Recognition of a response regulator by a helical minibinder

A histidine at the start of a helix marked the site on the target, a two-component system response regulator. Beside it lay a leucine, and further along the helix an alanine and a glycine led to a methionine and charged side chains.

The target sequence was: MIRVLLVDDQHLIRAGLRMLCDAQPDIEVVGEADNGREAVTLAARLLPDVVVMDLRMPGVDGITATGRILAERPATRVLVLTTFGDDDHLYPALSAGACGFLLKDAPPTELLDGIRRAAAGDSPFSPEVLHRLVQRAVRARAEPPRQVQGLTAREQDVLALVAEGLSNTEIAERLHIGVTTVKTHITSLMTKTDSPNRVRLALFARGA

The starting binder, 76 residues long, was: PSELDKKMDKIMNRLMKEYLEKDDEIGKKPDFTLRVMMHEIKRILKEANGGGDYDEEEFKKYAKKYKKEFEKVVNQ

Modelled complex:
Amino acid sequence: MIRVLLVDDQHLIRAGLRMLCDAQPDIEVVGEADNGREAVTLAARLLPDVVVMDLRMPGVDGITATGRILAERPATRVLVLTTFGDDDHLYPALSAGACGFLLKDAPPTELLDGIRRAAAGDSPFSPEVLHRLVQRAVRARAEPPRQVQGLTAREQDVLALVAEGLSNTEIAERLHIGVTTVKTHITSLMTKTDSPNRVRLALFARGA
Amino acid sequence: PSELDKKMDKIMNRLMKEYLEKDDEIGKKPDFTLRVMMHEIKRILKEANGGGDYDEEEFKKYAKKYKKEFEKVVNQ
């Protein structure tokens, strides 16, 4: 049973997330919060496995709440829900310890899989969010790609394109391979470089 | 108007207001909002019944009322 705390200042979004979770036999919504202060209090009291966190809330925002929750209980998994307008907050939320990022308008299966993957210790990212985070990180660090020993030739090709900020689809097209194959290489690269997510992999590849 | 009626109105009106004010939210759709409203009616009725199952006829009454009200909101 995955115990989930839902945090969003919008009742419609929070009720929608509860509706999706309530239909799942393996997910229990243990609490809801409409602000960051309440989220911190409830996370400490309820000890959820996963906190589904909106970033932009009045008062204590989701980045601050993420940092406070994880300072109290590092085992908690904070999964961020975001919109296209939140680009400036995504990297700070990752730095605060968020384990993954999904779009609020993602398909229900992606949202539910994201919760399950976060609970399992994975780093779920919507493809569009991950691509934007990587592009932003690459632009902020204008350094040449890093050469890494122990990688296969294909892994090196994929790493170089990750360092350039290409999406999985763009990498697949450039290398004439399937998107699933690109995803497999990304997972291997993250393991081999001790990068917990794709943004850290891109930074690793550029020497950050 | 009962205390249940007042609570139901408060929550349903908030959901419809957020639908209107948050048009620029990605993924917001009338069909999704309606499903959320129906789910919230069931949740409120279960709470009123001490956490047990809700009365189907009572659900149908509230569902009919708020479906009609939401149709007006969508057609504004």
């Amino acid at each position: 049973m995955i115990r989930v705390l839902l945090v969003d200042d919008q009742h419609l979004i929070r009720a929608g997330l509860r509706m999706l979770c309530d239909a799942q036999p393996d997910i229990e919504v243990v609490g809801e919060a409409d602000n960051g202060r309440e989220a911190v209090t409830l996370a400490a009291r309820l000890l959820p496995d996963v906190v589904v966190m909106d970033l932009r809330m009045p008062g204590v925002d989701g980045i601050t709440a993420t940092g406070r929750i994880l300072a109290e209980r590092p085992a908690t998994r904070v999964l961020v829900l975001t919109t296209f307008g939140d680009d400036d907050h995504l990297y700070p939320a990752l730095s605060a310890g968020a384990c993954g990022f999904l779009l609020k308008d993602a398909p229900p299966t992606e949202l539910l899989d994201g919760i399950r993957r976060a609970a399992a210790g994975d780093s779920p990212f919507s493809p569009e969010v991950l691509h934007r985070l990587v592009q932003r990180a690459v632009r902020a660090r204008a350094e040449p790609p890093r050469q890494v020993q122990g990688l296969t030739a294909r892994e090196q090709d994929v790493l170089a394109l990750v360092a350039e900020g290409l999406s999985n689809t763009e990498i697949a097209e450039r290398l004439h391979i399937g998107v699933t194959t690109v995803k497999t290489h990304i997972t291997s690269l993250m393991t081999k470089t001790d990068s917990p997510n794709r943004v850290r992999l891109a930074l690793f590849a550029r020497g950050a | 108007p009962s205390e249940l009626d007042k609570k139901m109105d408060k929550i349903m009106n908030r959901l419809m207001k957020e639908y209107l004010e948050k048009d620029d939210e990605i993924g917001k759709k009338p069909d999704f909002t309606l499903r959320v409203m129906m789910h919230e009616i069931k949740r409120i009725l279960k709470e009123a019944n001490g956490g047990g199952d809700y009365d189907e006829e009572e659900f149908k009454k509230y569902a009919k009322k708020y479906k009609k009200e939401f149709e007006k909101v969508v057609n504004q």

The binder's first helix lay across target Gln10, His11 and Leu12, and its second followed the target helix as far as Asp22. Each mutant was made from the best design so far and compared with it. All structures and effects on binding came from computation rather than measurement.

The first mutant combined L15E and E40Q. Binder Leu15 had rested against target His11 and Leu12, while Glu40, on the binder's second helix, had hydrogen-bonded to His11 and touched Ala15. On this prediction, the pair would make binding much weaker. No reliable complex emerged. Burying a charge in place of leucine may have been costly, but the two mutations could not be judged separately here.

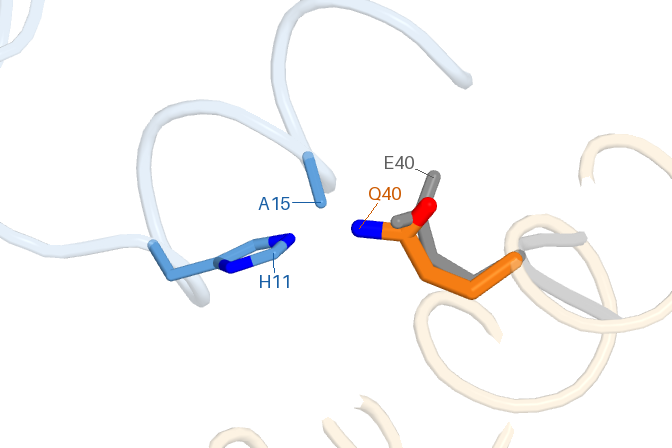
E40Q laid onto the earlier design's pose, with the old side chain gray, the new one orange and target His11 and Ala15 blue. Here and below, any dashes link polar atoms that lie close in one sampled model; a bond that most other predictions lack is treated as absent in the text.

L15R changed only the first-helix leucine that met target His11 and Leu12. The predicted binding outlook was strongly negative, and the binder could not be placed with confidence. This position probably needed a compact hydrocarbon, since arginine is longer and its charged end gives up water reluctantly.

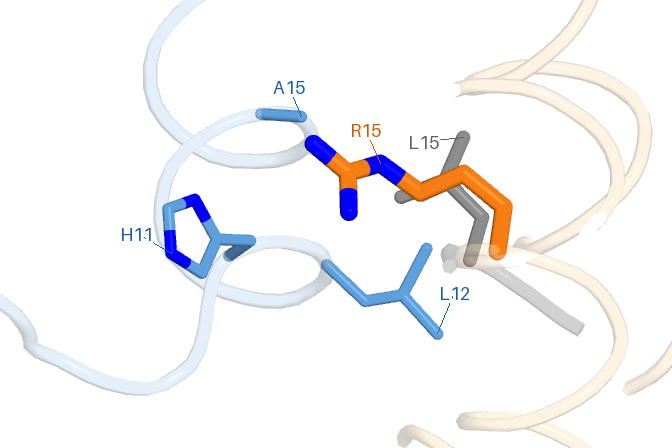
L15R beside target His11, Leu12 and Ala15.

E18Q removed the charge from binder Glu18, which lay against target Gln10, His11 and Leu12 and hydrogen-bonded to the backbone of the latter two. The model suggested that affinity stayed about where it was. Glutamine kept those contacts, although binder His39 drew away from target Arg18. Backbone NH groups are exposed at the start of a helix, and an amide oxygen could apparently satisfy them as a carboxylate had. The starting design was retained.

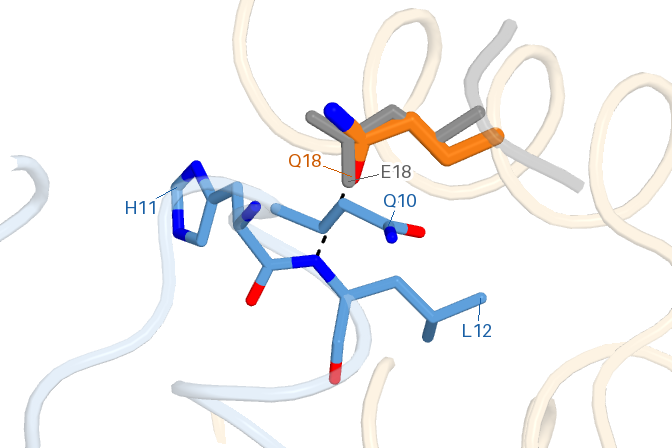
E18Q with target Gln10, His11 and Leu12.

K28M altered a lysine in the loop between the binder's first two helices, where it had no lasting contact with the target. On this prediction, the mutation would make binding stronger. Methionine settled against target Leu12, suggesting that a flexible nonpolar chain had extended the hydrophobic cover of that residue. This mutant became the best design so far.

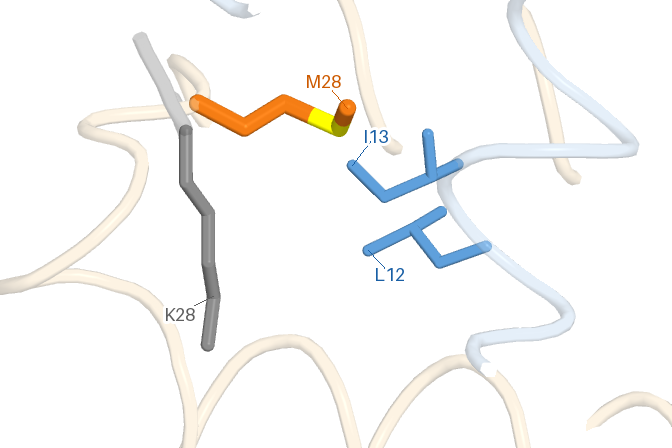
K28M near target Leu12 and Ile13.

K22S shortened a first-helix lysine that had leaned on target Gln10. Its computed binding outlook was negative. Serine made no steady contact, and binder Phe32 also parted from target Leu20. The cost may have come from losing the lysine's hydrocarbon stem, or from serine's lower tendency to form a helix.

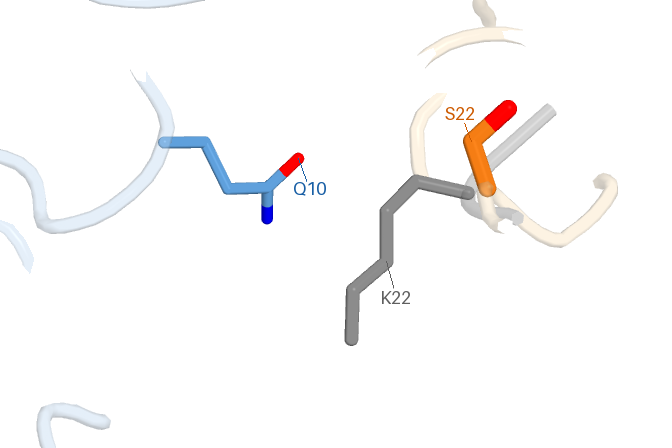
K22S beside target Gln10.

I26V trimmed one carbon from binder Ile26, which touched target Ile13 from the end of the first helix. The model suggested that affinity was essentially unchanged. Valine still reached Ile13, though binder Lys22 lost touch with target Gln10. Either branched side chain seemed adequate, and isoleucine stayed.

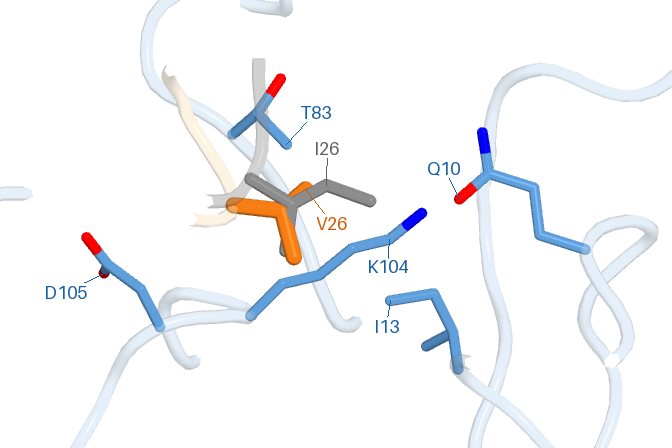
I26V among target Gln10, Ile13, Thr83, Lys104 and Asp105.

E40A and R43W were made together on the binder's second helix. Glu40 had hydrogen-bonded to target His11 and touched Ala15, while Arg43 had formed a salt bridge with target Glu32 and lain against the like-charged Arg18. On this prediction, the pair would weaken binding greatly. No dependable pose was found. Any relief of repulsion was presumably outweighed by the lost polar bonds or the bulk of tryptophan, with each mutation's share unknown.

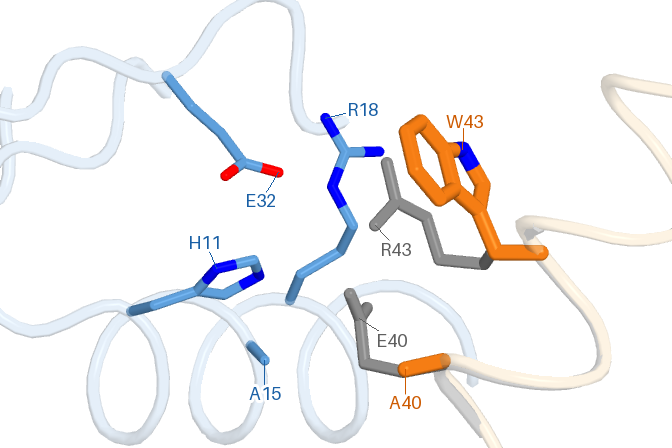
R43W and E40A laid onto the earlier design's pose, with target His11, Ala15, Arg18 and Glu32.

I11T and M28S made two nonpolar binder residues smaller and more polar. Ile11 had touched target His11, and Met28 had covered target Leu12. The predicted outlook for binding was negative. Threonine only grazed His11 and serine had no regular partner, while binder Lys22 and Phe32 lost target Gln10 and Leu20, respectively. Reduced nonpolar packing was a plausible cause, in keeping with K28M, although neither mutation was tested alone.

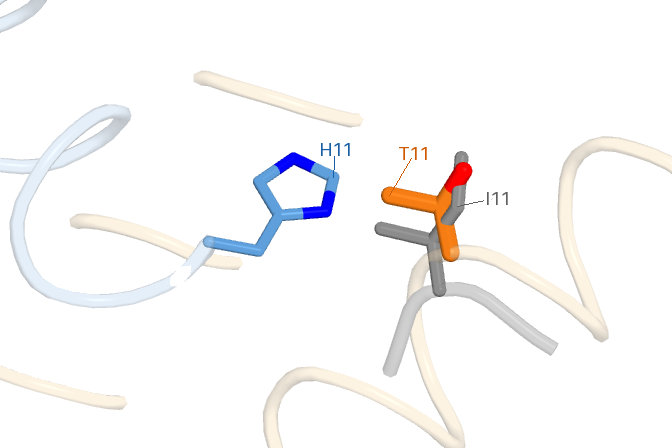
I11T beside target His11.

E18L put a hydrocarbon in place of the binder glutamate that bonded to the backbone of target His11 and Leu12. The model suggested that this left affinity far lower, and it gave no trustworthy complex. Leucine's side chain cannot accept a hydrogen bond. Together with the tolerated glutamine, this implied that capping the target helix mattered more than carrying a negative charge.

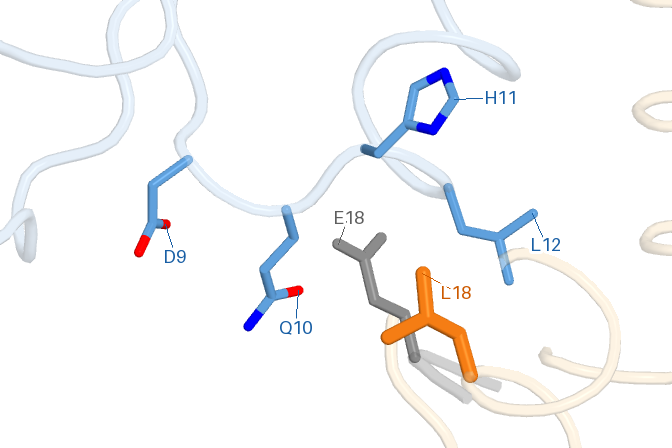
E18L with target Asp9, Gln10, His11 and Leu12.

F32Y added a hydroxyl to binder Phe32, whose ring lay over target Gly16, Met19 and Leu20. On this prediction, binding would be little different. Tyrosine kept only Met19, and binder Lys22 slipped from target Gln10. The contacts did not explain why these losses cost so little. Phenylalanine was kept.

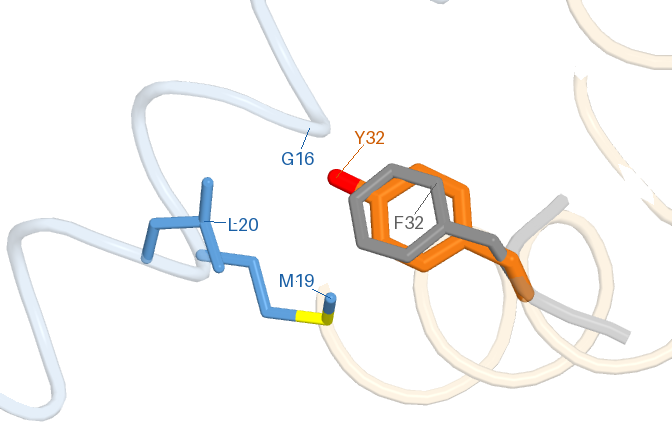
F32Y with target Gly16, Met19 and Leu20.

E40F placed an aromatic ring where binder Glu40 had hydrogen-bonded to target His11 and touched Ala15. The computed binding outlook was sharply negative, with no convincing placement of the binder. This time position 40 had changed alone. The lost hydrogen bond, the added bulk or both were likely responsible, and the result suggested that replacing Glu40 could also have hurt the earlier double mutants.

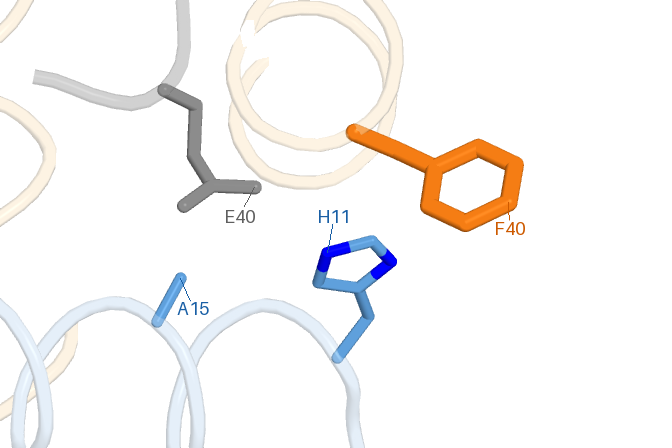
E40F laid onto the earlier design's pose, beside target His11 and Ala15.

V36E introduced a charge at binder Val36, which sat on the second helix against target Leu12, Ala15, Gly16 and Met19. The model suggested a large fall in affinity, and the pose became uncertain. A carboxylate here would probably have been stripped of water on a nonpolar surface that offered no compensating partner.

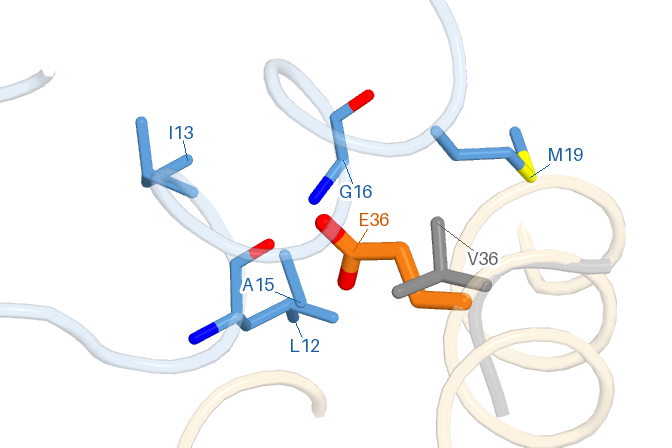
V36E laid onto the earlier design's pose, among target Leu12, Ile13, Ala15, Gly16 and Met19.

I26P was paired with K65F. Binder Ile26 had touched target Ile13, whereas Lys65, on the binder's third helix, had no consistent contact. On this prediction, the pair would make binding weaker. Proline met target Asp105 instead, phenylalanine found no partner, and binder Lys22 lost target Gln10. Proline may have distorted the end of the first helix, but an effect of Phe65 on the binder's fold could not be excluded.

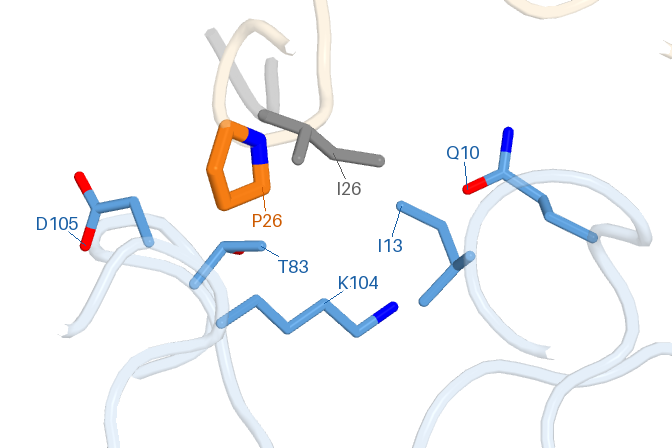
I26P among target Gln10, Ile13, Thr83, Lys104 and Asp105.

Y19W enlarged a first-helix tyrosine that had only brushed target Leu12. Its predicted binding outlook was positive. Tryptophan made fuller contact with the leucine, probably because the broader ring spanned a gap that tyrosine had left. Y19W joined K28M in the best design so far.

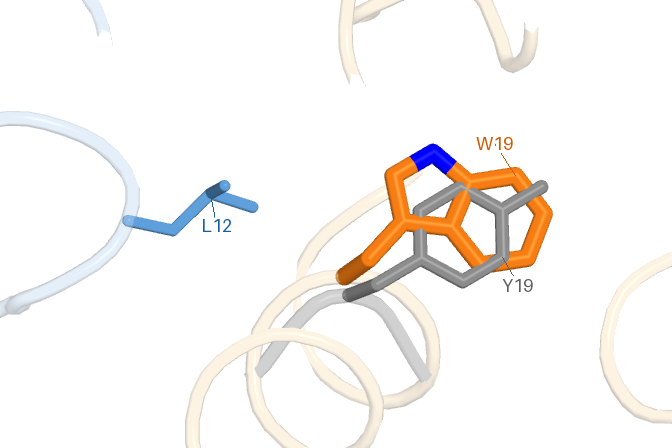
Y19W beside target Leu12.

V36K put a long, positively charged side chain at binder Val36, which in this design touched target Ala15, Gly16 and Met19. The model suggested that affinity was much lower than before, and no well-defined complex resulted. Since both signs of charge had fared badly, the likely problem was burying a long, charged side chain of any kind.

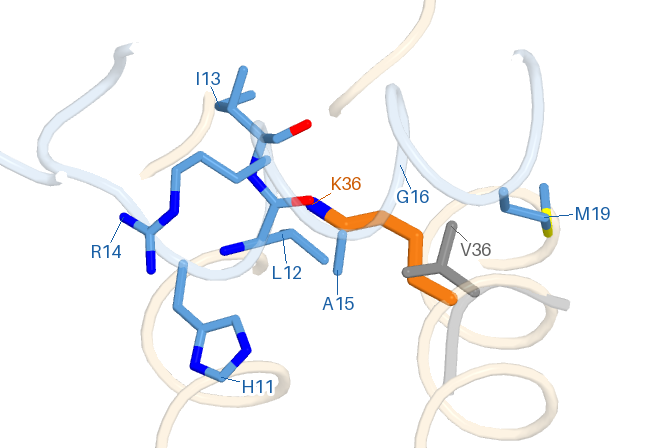
V36K laid onto the earlier design's pose, with target residues including Leu12, Ala15, Gly16 and Met19.

V36W replaced the same valine, facing target Ala15, Gly16 and Met19, with a large aromatic residue. On this prediction, binding would be far weaker. Again the binder had no reliable pose, so hydrophobicity alone seemed insufficient. Alanine and glycine let helices approach closely, and tryptophan probably wedged them apart.

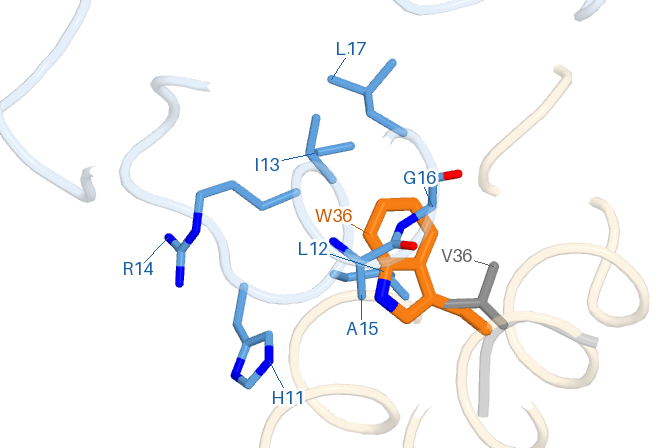
V36W laid onto the earlier design's pose, along target residues His11 to Leu17.

R14Y changed the binder's Arg14, which lay against target His11 and near the like charge of the target's own Arg14. The computed outlook for binding was strongly negative. Tyrosine still touched His11, but binder Ile11 no longer did. That modest change hardly explained so large a loss, although the rigid ring may have fitted around the histidine less well than flexible arginine.

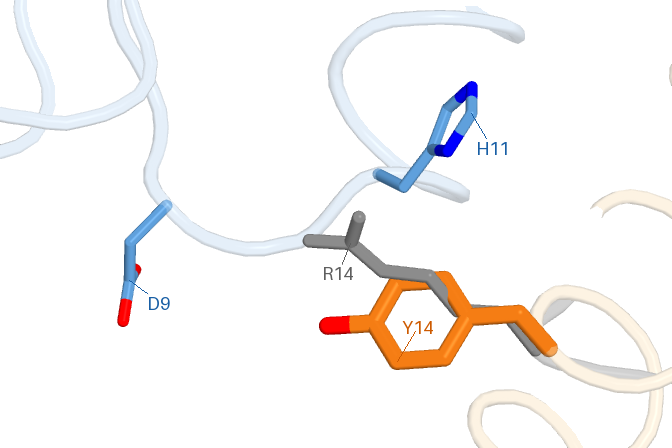
R14Y with target Asp9 and His11.

K22L and H39Y changed one residue on each of the binder's contacting helices. Lys22 had by now been only skimming target Gln10, while His39 had touched target Met19 and Asp22 and hydrogen-bonded to the latter. The model suggested that the pair left affinity higher than before, and both mutations were kept. Leucine lay against target Gln10 and Ile13, and tyrosine rested on target Arg18 and Met19 while preserving the bond to Asp22. Binder Glu25 gained a hydrogen bond to target Thr83, and binder Phe32 met target Gly16. Meanwhile binder Trp19 and Met28 lost contact with target Leu12, and binder Arg43 no longer sat close to target Arg18. Better packing at either position, or the wider adjustment, could have accounted for the gain.

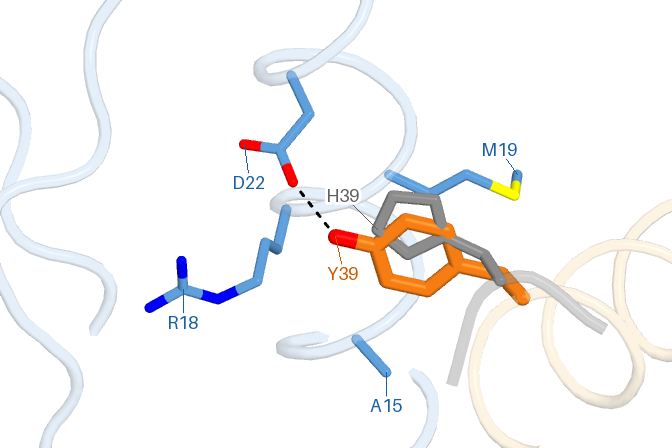
H39Y with target Ala15, Arg18, Met19 and Asp22.

The best design overall thus carried Y19W, K22L, K28M and H39Y. Its interface was modelled with confidence, and it was predicted to bind far better than the starting design.

Its sequence was: PSELDKKMDKIMNRLMKEWLELDDEIGMKPDFTLRVMMYEIKRILKEANGGGDYDEEEFKKYAKKYKKEFEKVVNQ

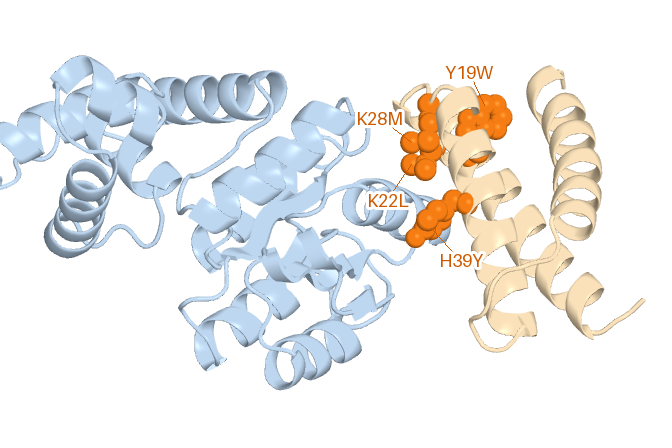
The whole final complex, with the target pale blue, the binder pale orange and the side chains that differ from the start as orange spheres.

The predictions favored a binder that surrounded target His11 and Leu12 with closely matched chemistry. Binder position 18 needed a hydrogen-bond acceptor for the exposed backbone, and glutamate or glutamine served. Position 15 favored nonpolar leucine, position 40 a glutamate able to bond to the histidine, and position 14 arginine over tyrosine despite the nearby like charge. Over target Ala15 and Gly16, binder position 36 called for a small hydrophobic residue such as valine.

Around this core, the predictions favored tryptophan at binder position 19 and methionine at 28, although their contacts with target Leu12 did not persist in the final complex, and leucine at 22 together with tyrosine at 39. Conservative changes were tolerated at 26 and 32. The changes to avoid were charge at 15 or 36, bulk at 36, a nonpolar replacement for the acceptor at 18 or 40, and shortening the side chain at 22 to serine.